The surface this nanobody covered was a stretch of beta strands and the loops around them, with hydrophobic side chains on the strands and several acidic ones nearby. It belonged to a bacterial protein with a HicB-like antitoxin domain, from Alphaproteobacteria.

Here is the target: MDKETRRYVAVIMKEPDAPYLATVPDLGAMFTLGDTAEEAKANLPDAIETYLDGMGTDGRSLPEPRSRKAVLAHIEEPVVEDYVIEIDVAPETEPSLTNRNSFRR

And here is the starting nanobody: QVQLVESGGGLVQPGGSLRLSCAASGSISSLNVIGWYRQAPGEQRESVASMTSDGSIFYADSVKGRFTISRDNAKNTVALQMNSLKPEDTAVYYCHAKRMERGEIDDYWGQGTQVTVSS

The predicted pose of the binder on its target:
């Protein structure tokens, strides 16, 4: 029972006359694009898994998650959706998304 | 700070082509999103094409099939190939980038290059 689950805020942003843009600010460096919020959101799990794989290869650990309030306070772009992703940090496995198929609104 | 400098604008006839180039002062691979916006007089600035660092690409509906965004990491540039140009493509074109550091998103803009499509 040594499983740890960390909860990160994901955001989907939409500026006028721009694509939808999705990211997880505390995980850094990943952005996905879409013609719709659903498309950008649907692309995010693969980007997260790529980030997690790179962490394992580089020997980095998961950053500490910030609260929703803290994450949103630093975003100037219009946020059209924010939601929680969960990452399992089990002692015997690499960090992974808890439920990849539940990225829906 | 990242500086972005556009080149390749000019006057072209309808149906013609232009290639815009954007040079970055820092490594282009450190930019999480890079692409092109345009603004015609009296209108809002709009995204034309964007690319993420992992190679995902967006095109505005008005340019799909006519414009192609590409990047050259060795030359540290991003380009916009514009084919089958129309008068409504007339605008100032801006190179734009986003970079995220420590949970904050920064935006960088070039000074713009004029594209005029006119007979």
């Amino acid at each position: 029972m040594d499983k740890e689950t960390r909860r990160y805020v994901a955001v989907i942003m939409k500026e006028p006359d721009a694509p939808y843009l999705a990211t997880v600010p505390d995980l850094g460096a990943m952005f996905t694009l879409g013609d719709t919020a659903e498309e950008a959101k649907a692309n995010l799990p693969d980007a997260i898994e790529t980030y997690l794989d790179g962490m394992g290869t580089d020997g980095r650990s998961l950053p500490e998650p910030r609260s929703r309030k803290a994450v949103l306070a630093h975003i100037e772009e219009p946020v059209v959706e924010d939601y929680v992703i969960e990452i399992d940090v089990a002692p015997e496995t690499e960090p992974s998304l808890t439920n990849r198929n539940s990225f829906r609104r | 700070q990242v500086q972005l400098v556009e080149s390749g604008g000019g006057l072209v006839q309808p149906g013609g082509s232009l290639r815009l180039s954007c040079a970055a002062s820092g490594s282009i691979s450190s930019l999480n999103v890079i692409g092109w916006y345009r603004q015609a007089p009296g209108e809002q600035r709009e995204s034309v094409a964007s690319m993420t660092s992992d190679g995902s690409i967006f095109y505005a509906d008005s340019v799909k099939g006519r414009f192609t965004i590409s990047r050259d990491n060795a030359k540290n540039t991003v380009a916009l190939q514009m084919n089958s140009l129309k008068p409504e493509d007339t605008a100032v074109y801006y190179c734009h980038a986003k970079r995220m550091e420590r949970g904050e998103i920064d935006d960088y803009w070039g000074q713009g290059t004029q594209v005029t499509v006119s007979s």

Every structure and binding effect we'll look at was computed, and none was measured. Each step mutated the current lead, meaning the best nanobody so far, and was compared with it. Numbering is sequential along each chain, with no antibody scheme applied.

## Step 1: S56I/F58L

We begin in the binder's CDR2, where S56 grazed target L33 and F58 rested against target P19. With S56I/F58L, the design ranked lower. The nanobody sat in a different pose, with I56 against target E15 and E77, and L58 against T23, A29 and F31. The new arrangement presumably fitted less well, though neither mutation could be singled out.

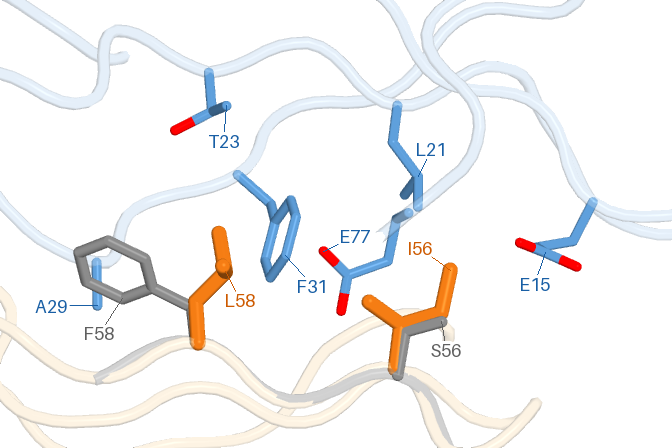
S56I/F58L near target E15, A29, F31 and E77, with the old binder laid onto the new pose, old side chains gray, new ones orange and target residues blue. Throughout, dashed lines are the polar contacts of just the one model drawn; the text counts only contacts that most of the models share.

## Step 2: F58L/M100W/R102E/E104P

F58L came up again, now with M100W/R102E/E104P in CDR3. F58 had touched target P19, and M100 had covered T23, P25, G28 and F31. R102 had no stable partner, while E104 hydrogen-bonded to target H74.

The modelled interface improved, and this became the current lead. L58 reached target L33, G34 and D35 as well as P19, and W100 lay against P25 and F31. E102 stayed free, and P104 skimmed H74 and E76. Better hydrophobic packing was a plausible reason, but the credit belonged to the set.

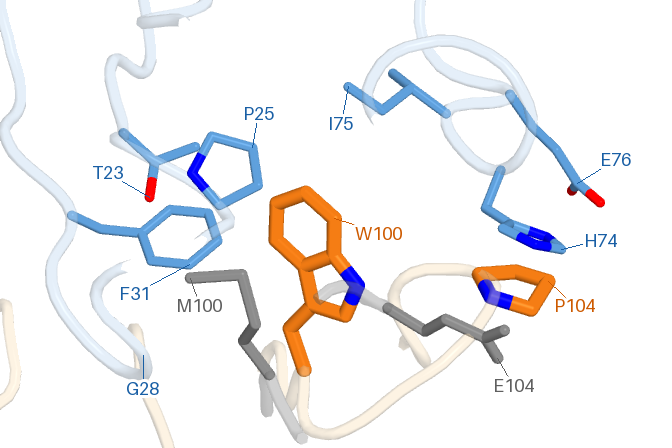
M100W and E104P beside target P25, F31, H74 and E76.

## Step 3: V33Y/I105L

Both V33 in CDR1 and I105 in CDR3 leaned on target F31, and I105 also met M13 and E77. V33Y/I105L lowered predicted affinity sharply. Y33 lay against target L21 and L33 instead of F31, while L105 kept M13 and F31 but lost E77. The fit around F31 may have depended on the shapes of the original branched side chains.

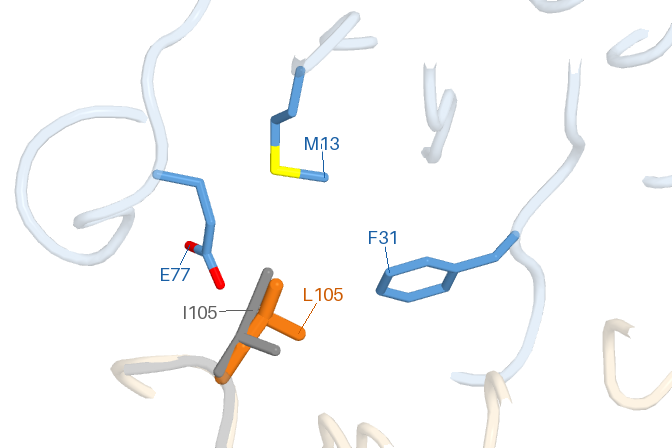
I105L with target M13, F31 and E77.

## Step 4: D107N

D107, in the binder's CDR3, sat close to target E15 and E77, all of them negatively charged. With D107N the design ranked higher and took over as the current lead. N107 hydrogen-bonded to target E77. Asparagine is about the size of aspartate but neutral, so it probably relieved repulsion while keeping a polar group there.

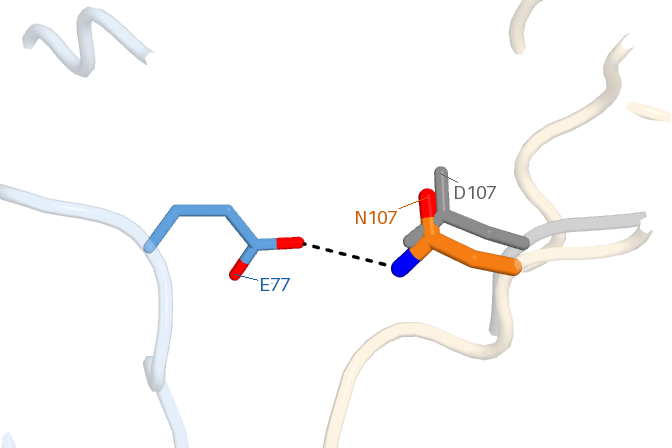
D107N next to target E77.

## Step 5: N32D/S56G/W100S/G103F

These mutations spanned all the CDRs. Binder N32 hydrogen-bonded to the backbone of target A29 and touched F31, and W100 covered T23, P25, F31 and I75. S56 and G103 only brushed target L33 and H74, respectively.

The variant ranked far lower, and no reliable binding mode emerged. Aspartate lacks asparagine's hydrogen-bond donor and serine offers little of tryptophan's surface, so either loss could have contributed.

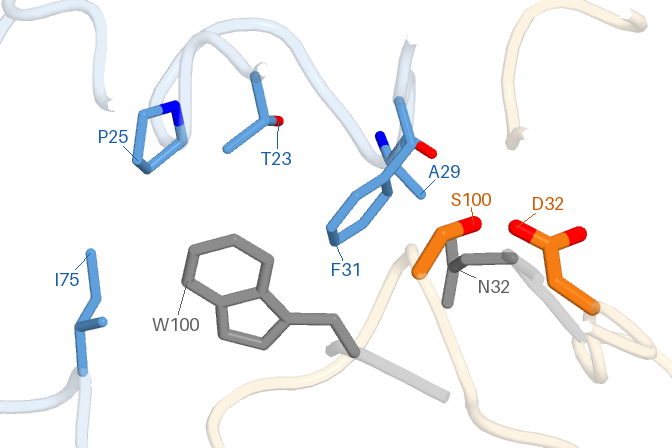
W100S and N32D laid onto the earlier pose, near target P25, A29, F31 and I75.

## Step 6: S50N/L58R/K98L/G103H

In CDR2, S50 touched target L33, and L58 lay along P19, L33, G34 and D35. In CDR3, K98 formed salt bridges with target E15 and E77 and leaned on L21, while G103 grazed H74.

Predicted affinity was much lower for the combination, which could not be placed on the target with confidence. Removing the lysine's charge and putting arginine beside target L33 were both suspects, but this step could not separate them.

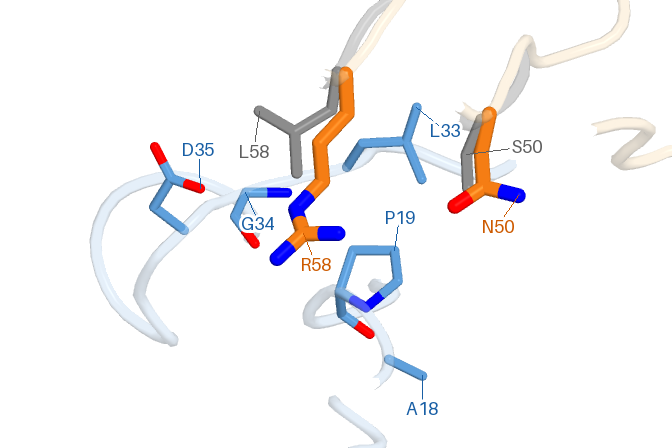
L58R and S50N laid onto the earlier pose, near target P19, L33 and D35.

## Step 7: T52Y/L58H/W100Y/P104H

Here every new side chain was aromatic. Binder T52 in CDR2 had sat against target F31 and L33, L58 along P19 and L33 to D35, W100 over the patch around F31, and P104 lightly by H74 and E76.

The modelled interface deteriorated badly, and the pose shifted. Y52 added target P19, H58 touched only A18 and P19, Y100 moved toward L21 and A29 to F31, and H104 skimmed R66 and H74. Binder N32 lost its hydrogen bond, and V33 its hold on target F31. The new rings may have pushed the nanobody out of register.

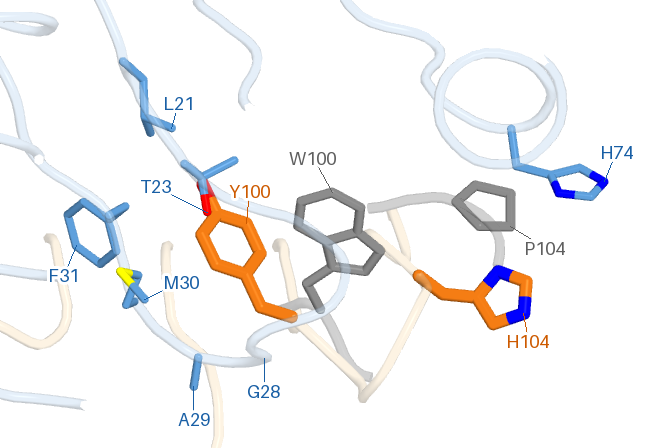
W100Y and P104H among target L21, A29, F31 and H74.

## Step 8: T52V

T52V swapped a hydroxyl for a methyl on the binder residue that met target F31 and L33. It ranked far lower, with no trustworthy pose. The contacts did not explain this, since valine would seem to suit such neighbors. Perhaps the hydroxyl helped hold CDR2 in shape.

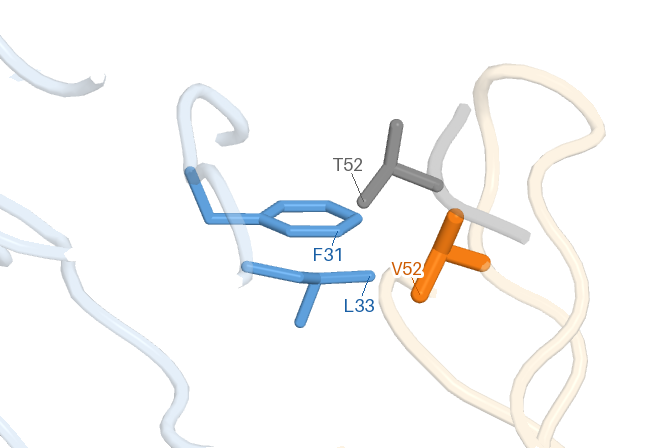
T52V beside target F31 and L33.

## Step 9: L58K

Binder L58 bordered both the hydrophobic L33 and the acidic D35 of the target. When it became lysine, predicted affinity was lower. Yet K58 kept the leucine's contacts and added salt bridges to target D35 and E39. Those bridges may not have repaid the cost of stripping water from a charged group and pinning down a flexible side chain.

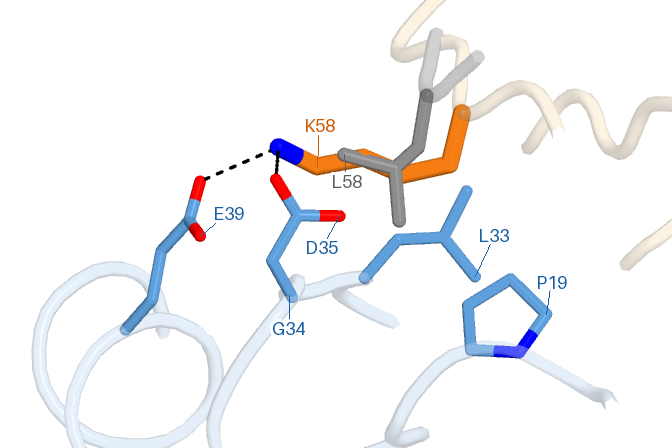
L58K with target P19, L33, D35 and E39.

## Step 10: S50A/S56V/W100H/P104Y

Binder S50 touched target L33, and S56 just reached it. W100 covered target T23, P25, F31 and I75, and P104 skimmed H74 and E76. Mutated together, they gave a design that ranked much lower and had no dependable placement. The smaller, more polar histidine at 100 may have covered the patch poorly, though the other mutations could also have mattered.

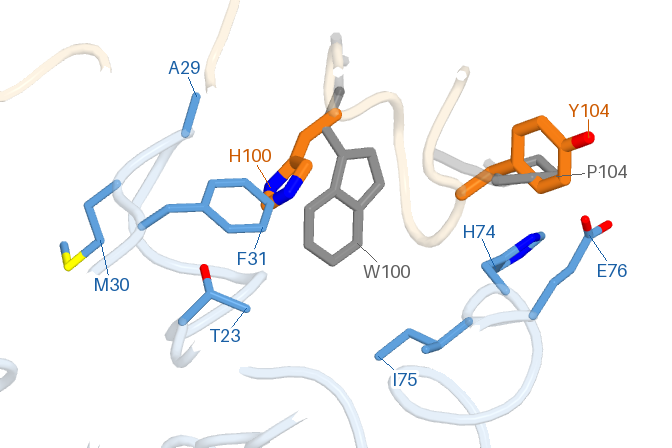
W100H and P104Y laid onto the earlier pose, near target T23, F31, H74 and E76.

## Step 11: W100E

This time W100, spread over target T23, P25, F31 and I75, was changed alone, to glutamate. Predicted affinity fell steeply, and the model found no convincing complex. A carboxylate was probably a poor match for this largely nonpolar patch, which fitted the idea that position 100 needed a large hydrophobic side chain.

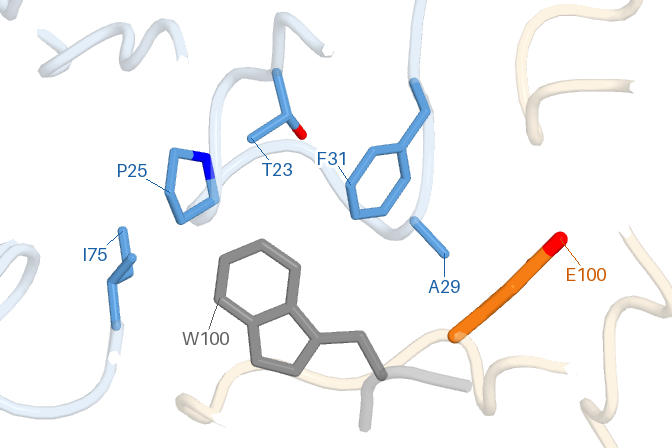
W100E laid onto the earlier pose, near target T23, P25, F31 and I75.

## Step 12: N32S/Y59H

Binder N32 made its hydrogen bond to the backbone of target A29 and touched F31, while Y59 in CDR2 grazed D35. N32S/Y59H left the ranking essentially unchanged, so the current lead stayed. S32 kept only the F31 contact, and H59 had no lasting partner. The hydrogen bond to A29 was apparently dispensable here.

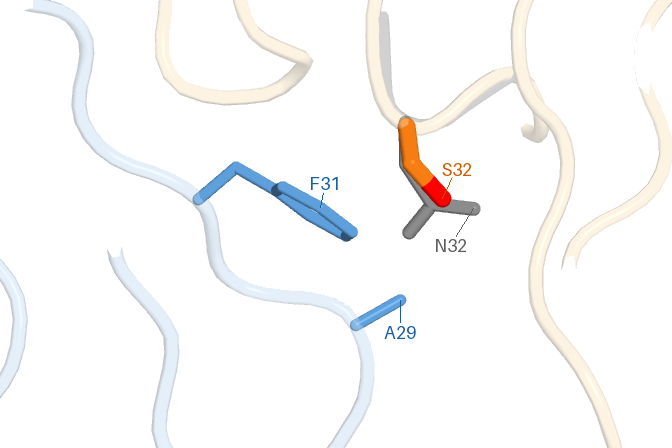
N32S near target A29 and F31.

## Step 13: P104Q/I105N

In CDR3, P104 lay lightly by target H74 and E76, and I105 sat against M13, F31 and E77. With P104Q/I105N, the modelled interface deteriorated. Q104 made no consistent contact. N105 hydrogen-bonded to target E77 but gave up M13 and F31, and binder N107 lost its own bond to E77. In effect, one hydrogen bond replaced another while hydrophobic packing was lost, which likely explained the decline.

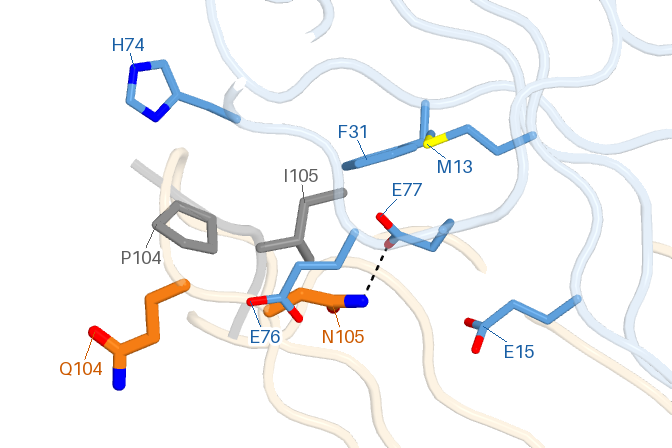
I105N and P104Q near target M13, F31, E76 and E77.

## Step 14: I57T/Y59P

These CDR2 residues flanked L58 and made only glancing contacts, I57 with target L33 and Y59 with D35. The I57T/Y59P design ranked higher and became the current lead. T57 still just brushed L33, P59 had no regular partner, and binder N107 no longer hydrogen-bonded to target E77. Nothing in the contacts accounted for the gain, so an effect on the shape of CDR2 was only a guess.

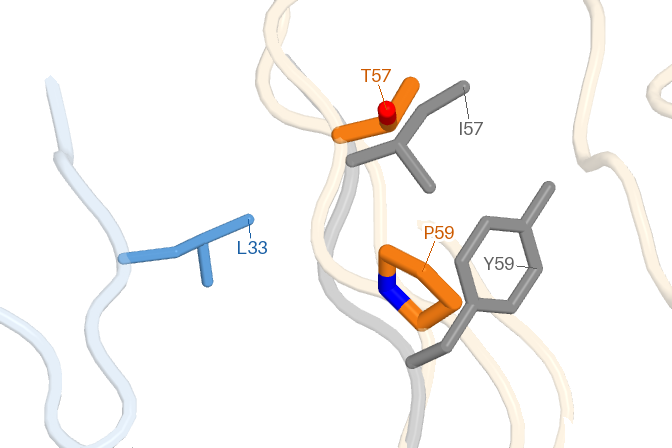
I57T and Y59P with target L33.

## Step 15: L58P

In the current lead, binder L58 rested on target L33 and G34. L58P placed a second proline beside P59. Predicted affinity was far lower, and the pose became uncertain. Proline has less reach than leucine and no backbone NH, so it may have both lost the packing and distorted the chain.

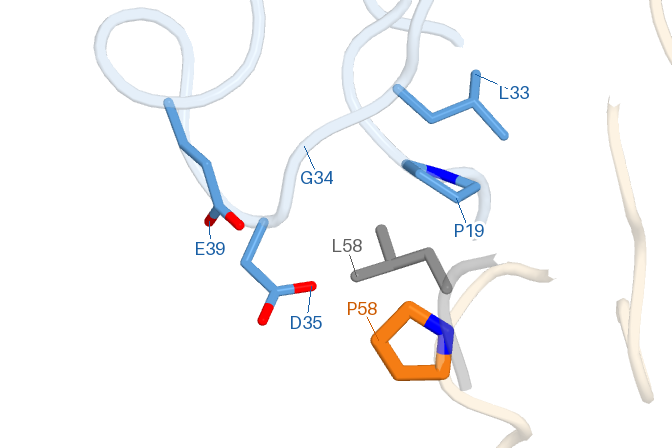
L58P near target P19, L33, G34 and D35.

## Step 16: I28V

I28, in the binder's CDR1, had no persistent contact with the target. Trimming it to valine made no appreciable difference to the ranking, and the current lead was kept. V28 made no lasting contact either, as one might expect of a conservative change away from the interface.

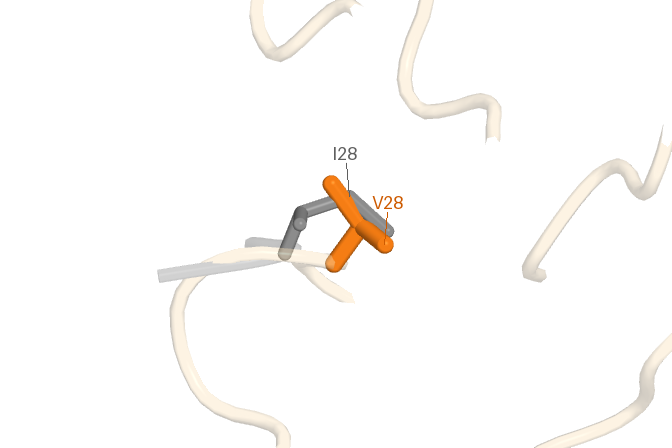
I28V, with no target residue close enough to be drawn.

## Step 17: K98L

K98L now appeared on its own, at the CDR3 lysine that bridged target E15 and E77 and leaned on L21. The modelled interface deteriorated severely. L98 only grazed target L21 and F31, and the salt bridges were gone. Farther off, binder S47 lost its backbone hydrogen bond with target D17, and K64 its salt bridge with D35. A new bridge from binder E102 to target R66 did not compensate. The lysine's charge seemed to anchor the wider interface.

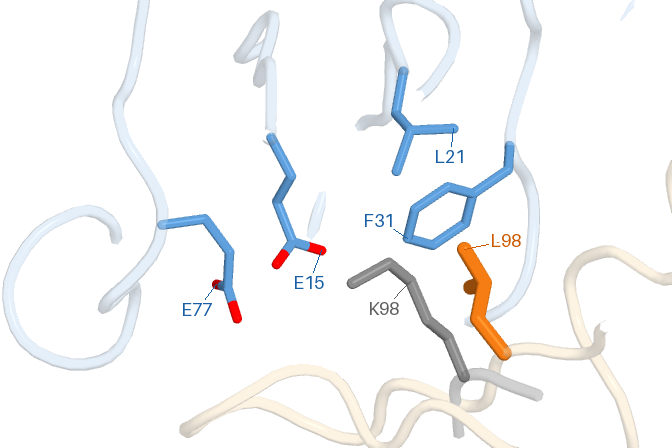
K98L among target E15, L21, F31 and E77.

## What the target asked for

The best design was the lead from step 14, carrying I57T/F58L/Y59P/M100W/R102E/E104P/D107N. It ranked far higher than the start, and its interface was predicted with confidence.

Here is its sequence: QVQLVESGGGLVQPGGSLRLSCAASGSISSLNVIGWYRQAPGEQRESVASMTSDGSTLPADSVKGRFTISRDNAKNTVALQMNSLKPEDTAVYYCHAKRWEEGPIDNYWGQGTQVTVSS

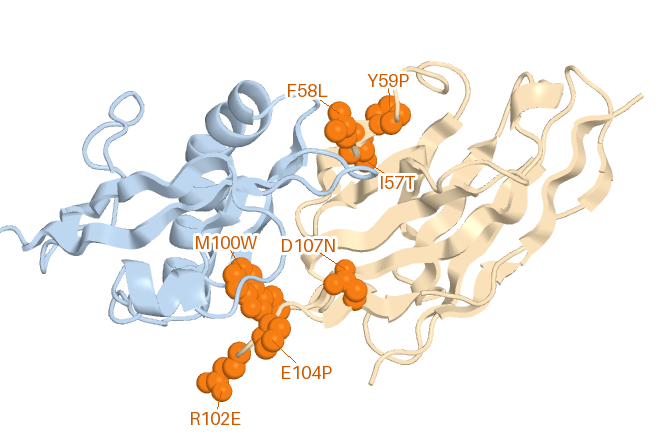
The final complex, with the target pale blue, the binder pale orange and side chains that differ from the start as orange spheres.

The predictions favored a close hydrophobic fit around target F31 and L33. On the binder, that meant a large nonpolar side chain at 100, tryptophan in the best design, with V33 and I105 also against F31. It meant leucine at 58 against L33, and threonine at 52 touching both. Binder N32 touched F31 too, but serine was tolerated there.

At the acidic edge, the predictions favored a positive charge at binder 98, between target E15 and E77, and neutral asparagine over aspartate at 107. Framework contacts completed the modelled site, with binder S47 at target D17 and K64 at D35, though neither was mutated. T57 and P59 were favored as a pair, for reasons that remained unclear.

The changes to avoid, by these predictions, were glutamate at binder 100, leucine at 98, lysine or proline at 58, and even valine at 52. New salt bridges or hydrogen bonds were not favored when they came at the price of a hydrophobic side chain at 58 or 105.